# An antibody Fv against a sulfur carrier protein

The target is the bacterial molybdopterin synthase sulfur carrier subunit, which supplies sulfur for molybdenum cofactor synthesis.

Target sequence: MSIITVKIPTPLRPLTAGQAEVKIEGATVGEVLRKMDSQFKGFGDRVLDDGQTVKRFINVFVNEDNIRDKKELDTELKNGDTISILPSIAGGKLATKRHKIYKKFL

Starting Fv: VH: EVQLVESGGGLVQPGGSLRLSCAASGFEITTRDMHWVRQAPGKGLEWVASIDATFGVTSYADSVKGRFTISADTSKNTAYLQMNSLRAEDTAVYYCARFSYKGLDYWGQGTLVTVSS VL: DIQMTQSPSSLSASVGDRVTITCRASQSIGNKLAWYQQKPGKAPKLLIYSASSLQSGVPSRFSGSRSGTDFTLTISSLQPEDFATYYCQQLESIPFTFGQGTKVEIK

In silico complex, binder last:
């Protein structure tokens, strides 16, 4: 069981009572995101398509790595890992690494 | 019941402008990306633009980039397509559609835009 | 951009015929392909998603398959209501391109 920090981008903070970070336990990205939805009503609908996949214009990072380059929602987590939820960069292209341009959403 | 209703189509001269509306009901547009797809008379489907209403992220086909703007008003549960510098080749039925990992699972009935002298 | 080459552009068939329509992607798209049906004067309707999964309410005579970058829509026994135009769409990357369409007509 791993304790994970979920960094909440500004547009989603109304769903988490203004919290910029939430600590949550989970073994995979999918488990953590589903627990986030369970704890914060409407969270999953903003990040996931029908609970099945990350929305096309959303990037999810484990630390600095985009989960689309790993096992997506099945990506395994280690204790102390950070999940970041960020929008796609212009034109719908998916970022491979977390970029400083995202700081306007942190 | 999911419904999408387009409006705002009509006849416009080249170089003119129109704004299309897509009123959504049965779901919140913050939960699904919204797309515009067009179909010229007797032709196939062409993807035009998409928006994520939560983050305001937009994307455009090259054929409309710089001339069209997709937007959303979440308080009205409505997506828009502002079309500027219209050309004859923009003549088409414009559909709005809801997007998910499955693709475009719900479509409106379309609104006709005719660009003619 | 990913090009979707759809064939044939049209075909004529009789009720009860097995109909096969193909799309080829110009590069790998995995399973991120949808098939749509469009009848004259109507909006398209989603038939198949993720290359082979049947959308709710779509008759089981419709099926989809994938071999690499080649995708196939099959109608096992054509019915009168299946005379329409069919489109594939790739969902891998922007722009989300469609095939040119296949018109299925009564013989």

The site includes a largely polar stretch from D45 to F57, a nonpolar patch formed by P9, P11, L12, I58, P87 and F105, and a loop carrying G91 and G92. Target residues have no prefix, while H: and L: mark the antibody's heavy and light chains, each numbered sequentially.

Every structure and outcome here comes from computed models of the complex, and nothing is measured. Each round makes replacements in the parent sequence, the best design so far, and is judged against it.

## Round 1

The replacements are H:I29V, H:Y101N and L:L91Y. H:I29 makes no consistent contact, H:Y101 lies against D49, D50 and Q52, and the L:L91 backbone hydrogen-bonds to R56.

Together they yield a much tighter predicted binder, which becomes the parent sequence. In a shifted pose, H:N101 hydrogen-bonds to T53 and the backbone of V54 and R56, while H:T54 gains a bond to R46. L:Y91 only grazes R56 and F57, and H:V29 stays off the interface. A short amide pairing with exposed backbone is the likeliest explanation, although no replacement is tested alone.

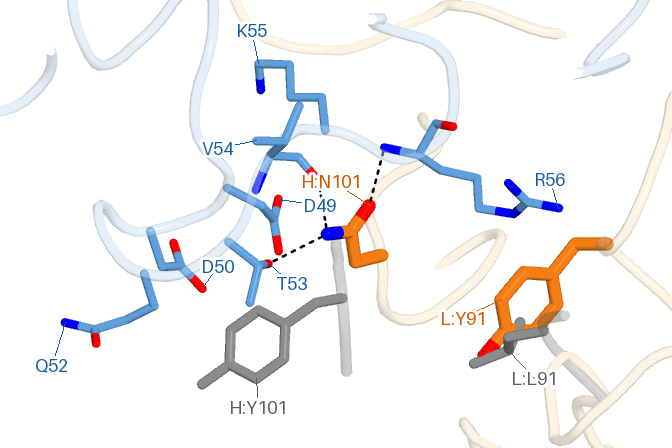
H:Y101N and L:L91Y beside D49, D50 and Q52 to R56, with old side chains gray, new ones orange and target residues blue. In every panel, a dashed line is a polar contact in that particular model; the text counts only contacts that most of the models share.

## Round 2

H:N101Y restores tyrosine in place of the asparagine bonded to T53, V54 and R56, and L:S93N alters a serine that skims G91.

Predicted binding is severely impaired. The pose moves, H:Y101 returns to D49, D50 and Q52, and L:N93 merely brushes R56. The ring probably cannot fit where the amide meets the target backbone.

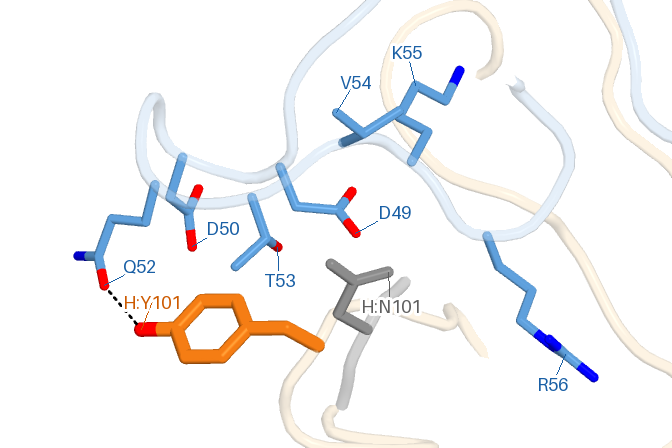
H:N101Y with target residues D49, D50 and Q52 to R56.

## Round 3

This round combines H:D33N, H:N101S and L:S93I. H:D33 and L:S93 lightly touch F57 and G91, respectively, while H:N101 bonds to the loop from T53 to R56.

Modelled engagement of the target wanes sharply. H:N33 rests on F57 and L:I93 reaches K93, but H:S101 holds only D49. Being small and polar is apparently insufficient here, since serine lacks the amide's reach.

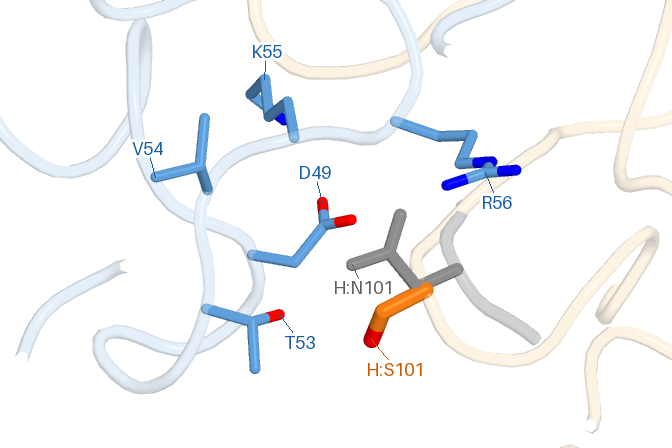
H:N101S next to D49 and the target segment T53 to R56.

## Round 4

L:E92Y replaces a glutamate that holds R56 by a salt bridge and a backbone hydrogen bond. L:I94H replaces an isoleucine paired with G91, backbone to backbone.

In the models, the pair seems to diminish affinity greatly. The pose shifts, leaving L:Y92 scarcely in contact with R56 and H:T31 without its bond to K55, while L:H94 settles on F57. Losing the countercharge to R56 and the G91 pairing may both contribute.

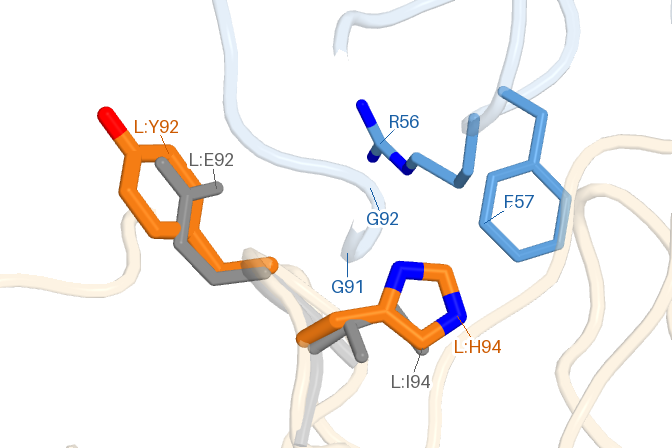
L:E92Y and L:I94H near R56, F57, G91 and G92, with the old binder laid onto the new pose.

## Round 5

H:D52N, H:F99L and L:I94L come together. H:D52 skirts I58 and P87, H:F99 presses on R56 and F57, and L:I94 bonds to G91.

For predicted binding, the set is strongly detrimental. H:N52 and L:L94 meet F57 in an altered pose, but H:L99 hardly reaches D49 and R56, and H:N101 loses its bonds to T53 and V54. The phenylalanine ring may help seat the nearby asparagine.

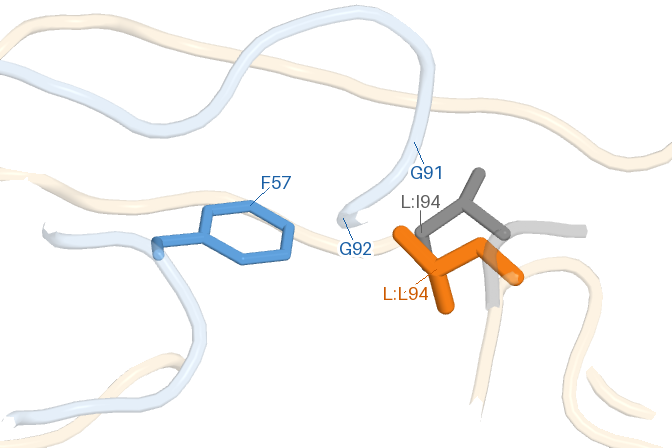
L:I94L alongside target residues F57, G91 and G92.

## Round 6

H:F99D and H:N101Y exchange the ring lying on R56 and F57 and the amide bonded to T53, V54 and R56.

The computed verdict is a probable loss in affinity. The Fv shifts, H:D99 finds no lasting partner, H:Y101 leans on D49 and K55, and the salt bridge from L:E92 to R56 disappears. Placing an acid near an arginine evidently does not ensure that they pair.

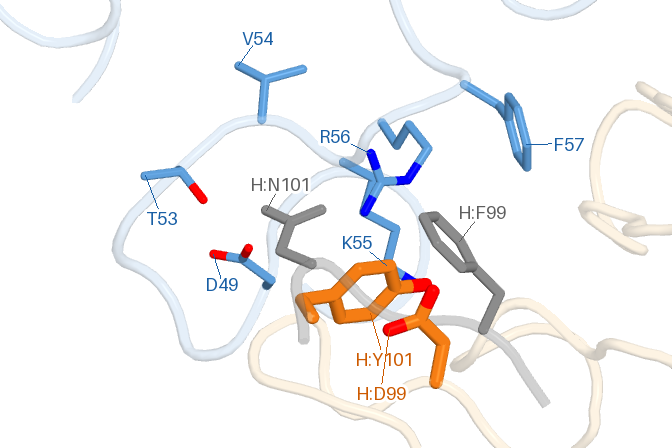
H:F99D and H:N101Y with D49 and the target segment T53 to F57.

## Round 7

L:Y91I changes a tyrosine at the fringe of R56 and F57, and L:I94L changes the isoleucine paired with G91.

Applied to the parent sequence, they yield a much looser predicted binder. The L:I91 backbone bonds to R56, while L:L94 stays against G91 without the hydrogen bond. The original side chains may help shape this light-chain loop, but the contacts alone do not explain so large a loss.

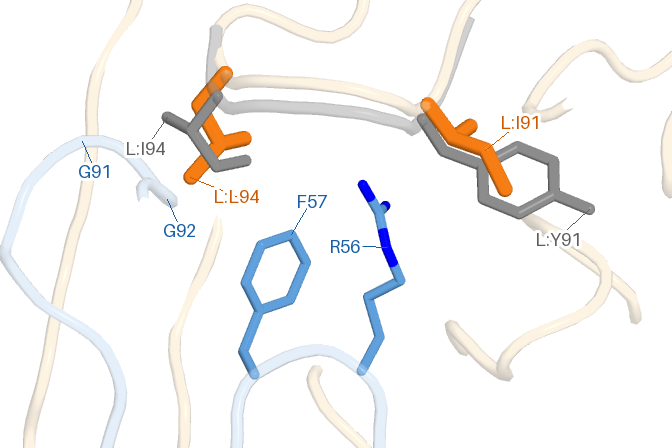
L:Y91I and L:I94L beside R56, F57, G91 and G92.

## Round 8

The replacements are H:F55G, L:K32D and L:Y91V. H:F55 sits among P9, P11, I58, P87 and F105, L:K32 lies along R56, and L:Y91 grazes R56 and F57.

Computed binding is badly impaired, and the models give no reliable placement from which to read new contacts. Glycine would leave the nonpolar patch uncovered, a plausible cause that cannot be separated from the light-chain changes.

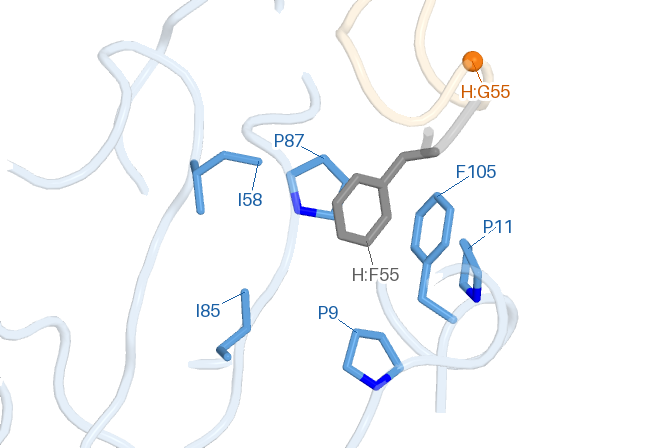
H:F55G laid onto the earlier pose, among P9, P11, I58, I85, P87 and F105.

## Round 9

H:T54D, H:S100H and L:K32Y alter a threonine hydrogen-bonded to R46, a serine just touching D49 and the lysine against R56.

Predicted engagement falls steeply, and the binding geometry is uncertain. Aspartate might seem a natural partner for R46, yet this combination shows no benefit from it. Without dependable contacts, the cause remains open.

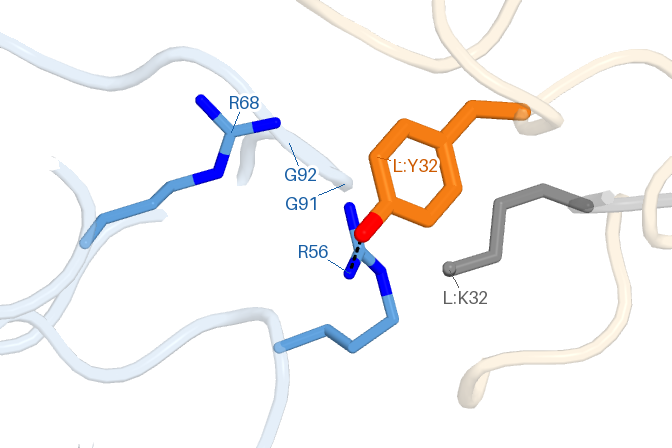
L:K32Y with target residues R56, R68, G91 and G92.

## Round 10

H:V29I and H:N101Y restore the starting heavy chain. H:V29 has no regular partner, whereas H:N101 bonds to T53, V54 and R56.

The reversal seems to reduce predicted affinity greatly. The pose shifts and H:Y101 again lies on D49, D50 and Q52. Because H:I29 stays off the interface, the loss most likely reflects the missing asparagine, and retaining L:Y91 does not compensate.

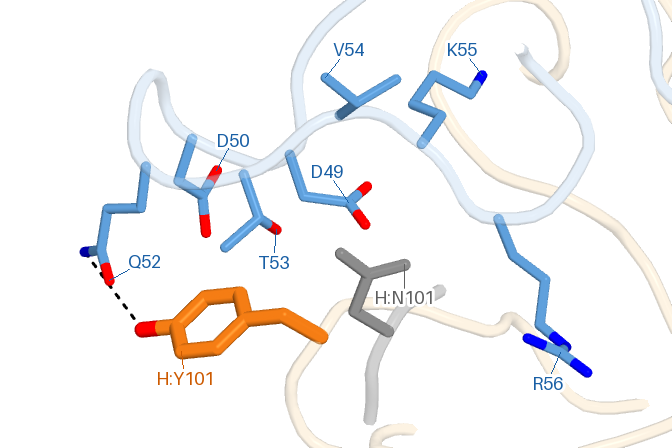
H:N101Y beside D49, D50 and the target segment Q52 to R56.

## Round 11

H:F55V, H:F99I and L:I94S shrink the side chains that meet, respectively, the nonpolar patch, R56 and F57, and G91.

For modelled binding, the combination is highly detrimental, and no trustworthy pose emerges. Valine and isoleucine remain hydrophobic but lack a ring's broad face, and trimming several parts of the interface at once probably removes too much packing.

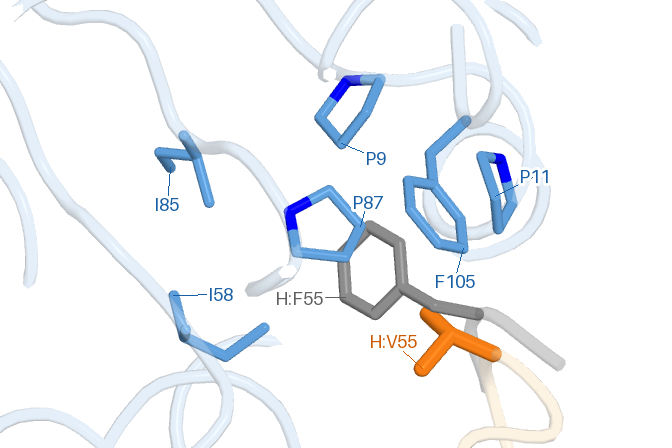
H:F55V among P9, P11, I58, I85, P87 and F105.

## Round 12

This round applies H:D33I, H:F55Y and L:Y91K. H:D33 and L:Y91 lie at the edge of F57, the latter also near R56, while H:F55 covers the nonpolar patch.

The predictions point to a large loss in affinity, with no well-defined complex. A tyrosine hydroxyl could be costly to bury in the patch, and lysine could repel R56, but neither effect is isolated.

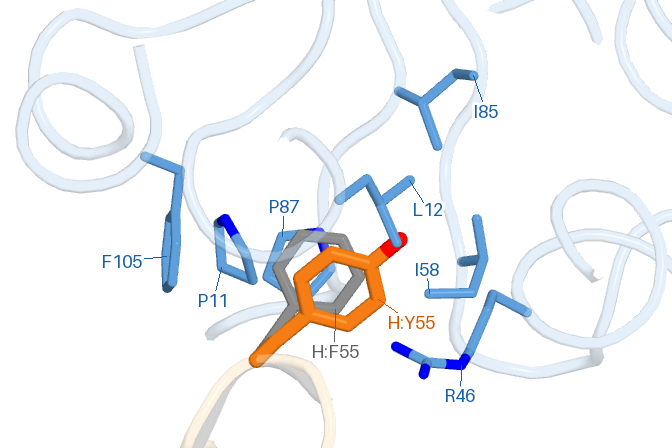
H:F55Y laid onto the earlier pose, near P11, L12, R46, I58, P87 and F105.

## Round 13

L:K32Y, L:Y91L and L:I94L replace the lysine resting on R56, the tyrosine skimming R56 and F57, and the isoleucine bonded to G91.

They yield a binder predicted to be looser. L:Y32 lies on R56, the L:L91 backbone bonds to that arginine, and L:L94 keeps the G91 bond while reaching G92. These contacts offer no clear reason for the decline.

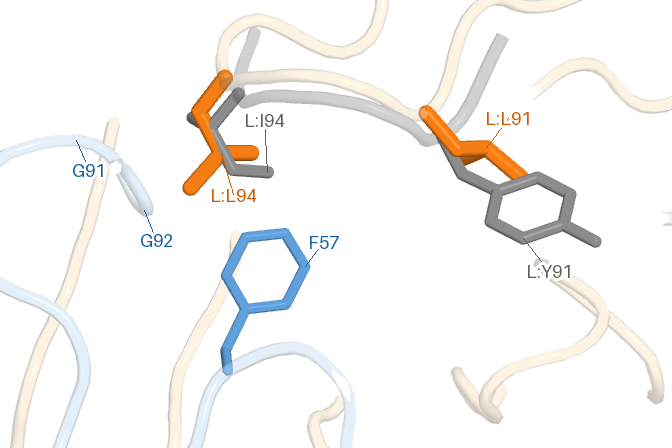
L:Y91L and L:I94L near target residues F57, G91 and G92.

## Round 14

L:K32Y is now paired with L:P95L. The lysine lies against R56, and the proline makes no persistent target contact.

Predicted binding is improved, and this variant becomes the parent sequence. L:Y32 maintains the R56 contact, L:L95 reaches G91, and the H:N101 backbone gains a hydrogen bond to D49. Tyrosine may suit the arginine by offering a ring in place of a like charge, while leucine may add packing. As L:K32Y also appears in the losses of rounds 9 and 13, the credit belongs to the pair.

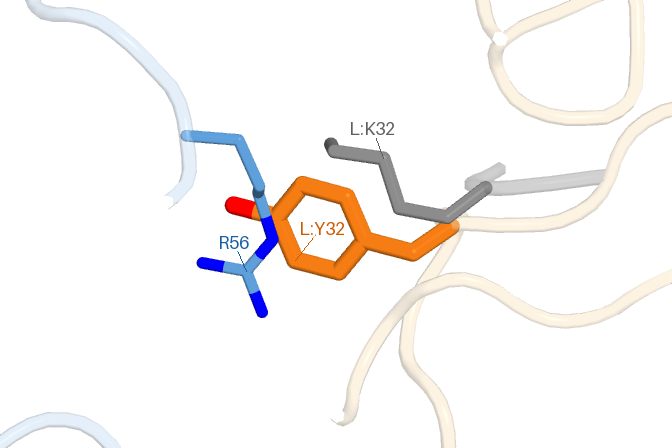
L:K32Y beside target residue R56.

## Round 15

H:S100Y and L:S93Y enlarge serines with only glancing contacts, the first with D49 and the second with F57, G91 and G92.

Computed engagement drops sharply. H:Y100 hydrogen-bonds to D50, and L:Y93 bonds to the G91 backbone while lying along G91 to K93. However, H:R32 loses its salt bridges to D49 and D50, and H:N101 its bond to V54. The added bulk apparently displaces interactions worth more than those it creates.

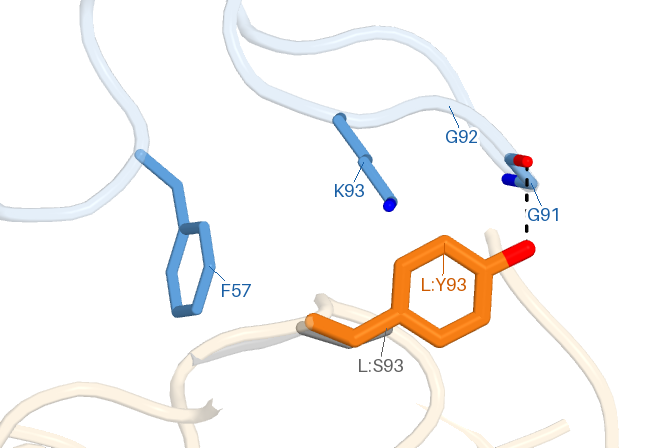
L:S93Y with target residues F57, G91, G92 and K93.

## Round 16

H:D33L, L:Y32R and L:L95Y change the aspartate grazing F57, the tyrosine on R56 and the leucine on G91.

The set seems to diminish predicted affinity. H:L33 fits against F57, but L:R32 brings positive charge close to R56, L:Y95 only brushes A90, and H:R32 loses its salt bridge to D49. Repulsion and lost contacts plausibly outweigh the new packing.

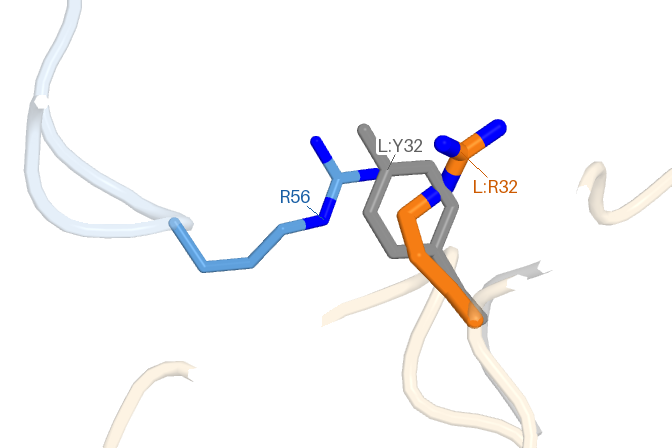
L:Y32R next to target residue R56.

## What the target wants from a binder

The best design is that of round 14, carrying H:I29V, H:Y101N, L:K32Y, L:L91Y and L:P95L. Its interface is modelled with confidence, and it is predicted to bind far better than the starting Fv.

Final Fv: VH: EVQLVESGGGLVQPGGSLRLSCAASGFEVTTRDMHWVRQAPGKGLEWVASIDATFGVTSYADSVKGRFTISADTSKNTAYLQMNSLRAEDTAVYYCARFSNKGLDYWGQGTLVTVSS VL: DIQMTQSPSSLSASVGDRVTITCRASQSIGNYLAWYQQKPGKAPKLLIYSASSLQSGVPSRFSGSRSGTDFTLTISSLQPEDFATYYCQQYESILFTFGQGTKVEIK

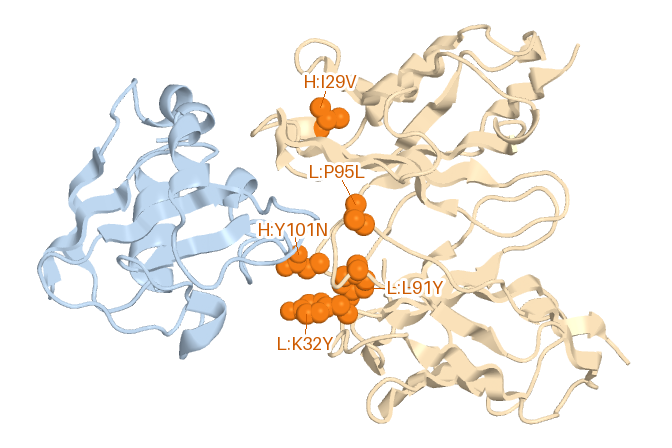
The final complex, with the target pale blue, the binder pale orange and side chains that differ from the start as orange spheres.

The predictions most clearly favor asparagine at H:101, where its amide bonds to T53 and the backbone of V54 and R56. They also favor phenylalanine at H:55 on the nonpolar patch and at H:99 against R56 and F57. Around R56, the preferred light chain offers an acid at L:92 and tyrosines at L:32 and L:91, with aliphatic L:I94 and L:L95 facing the glycine loop. H:R32 pairs with D49 and D50, and H:T54 supplies a hydrogen bond to R46.

The predictions disfavor tyrosine or serine at H:101, smaller side chains at H:55 and H:99, positive charge beside R56, and bulky rings at H:100 and L:93. Every variant that replaces L:I94 fares worse, even with leucine. Since all replacements come in groups, these preferences are inferences, but they suggest that new contacts help mainly when the existing polar network survives.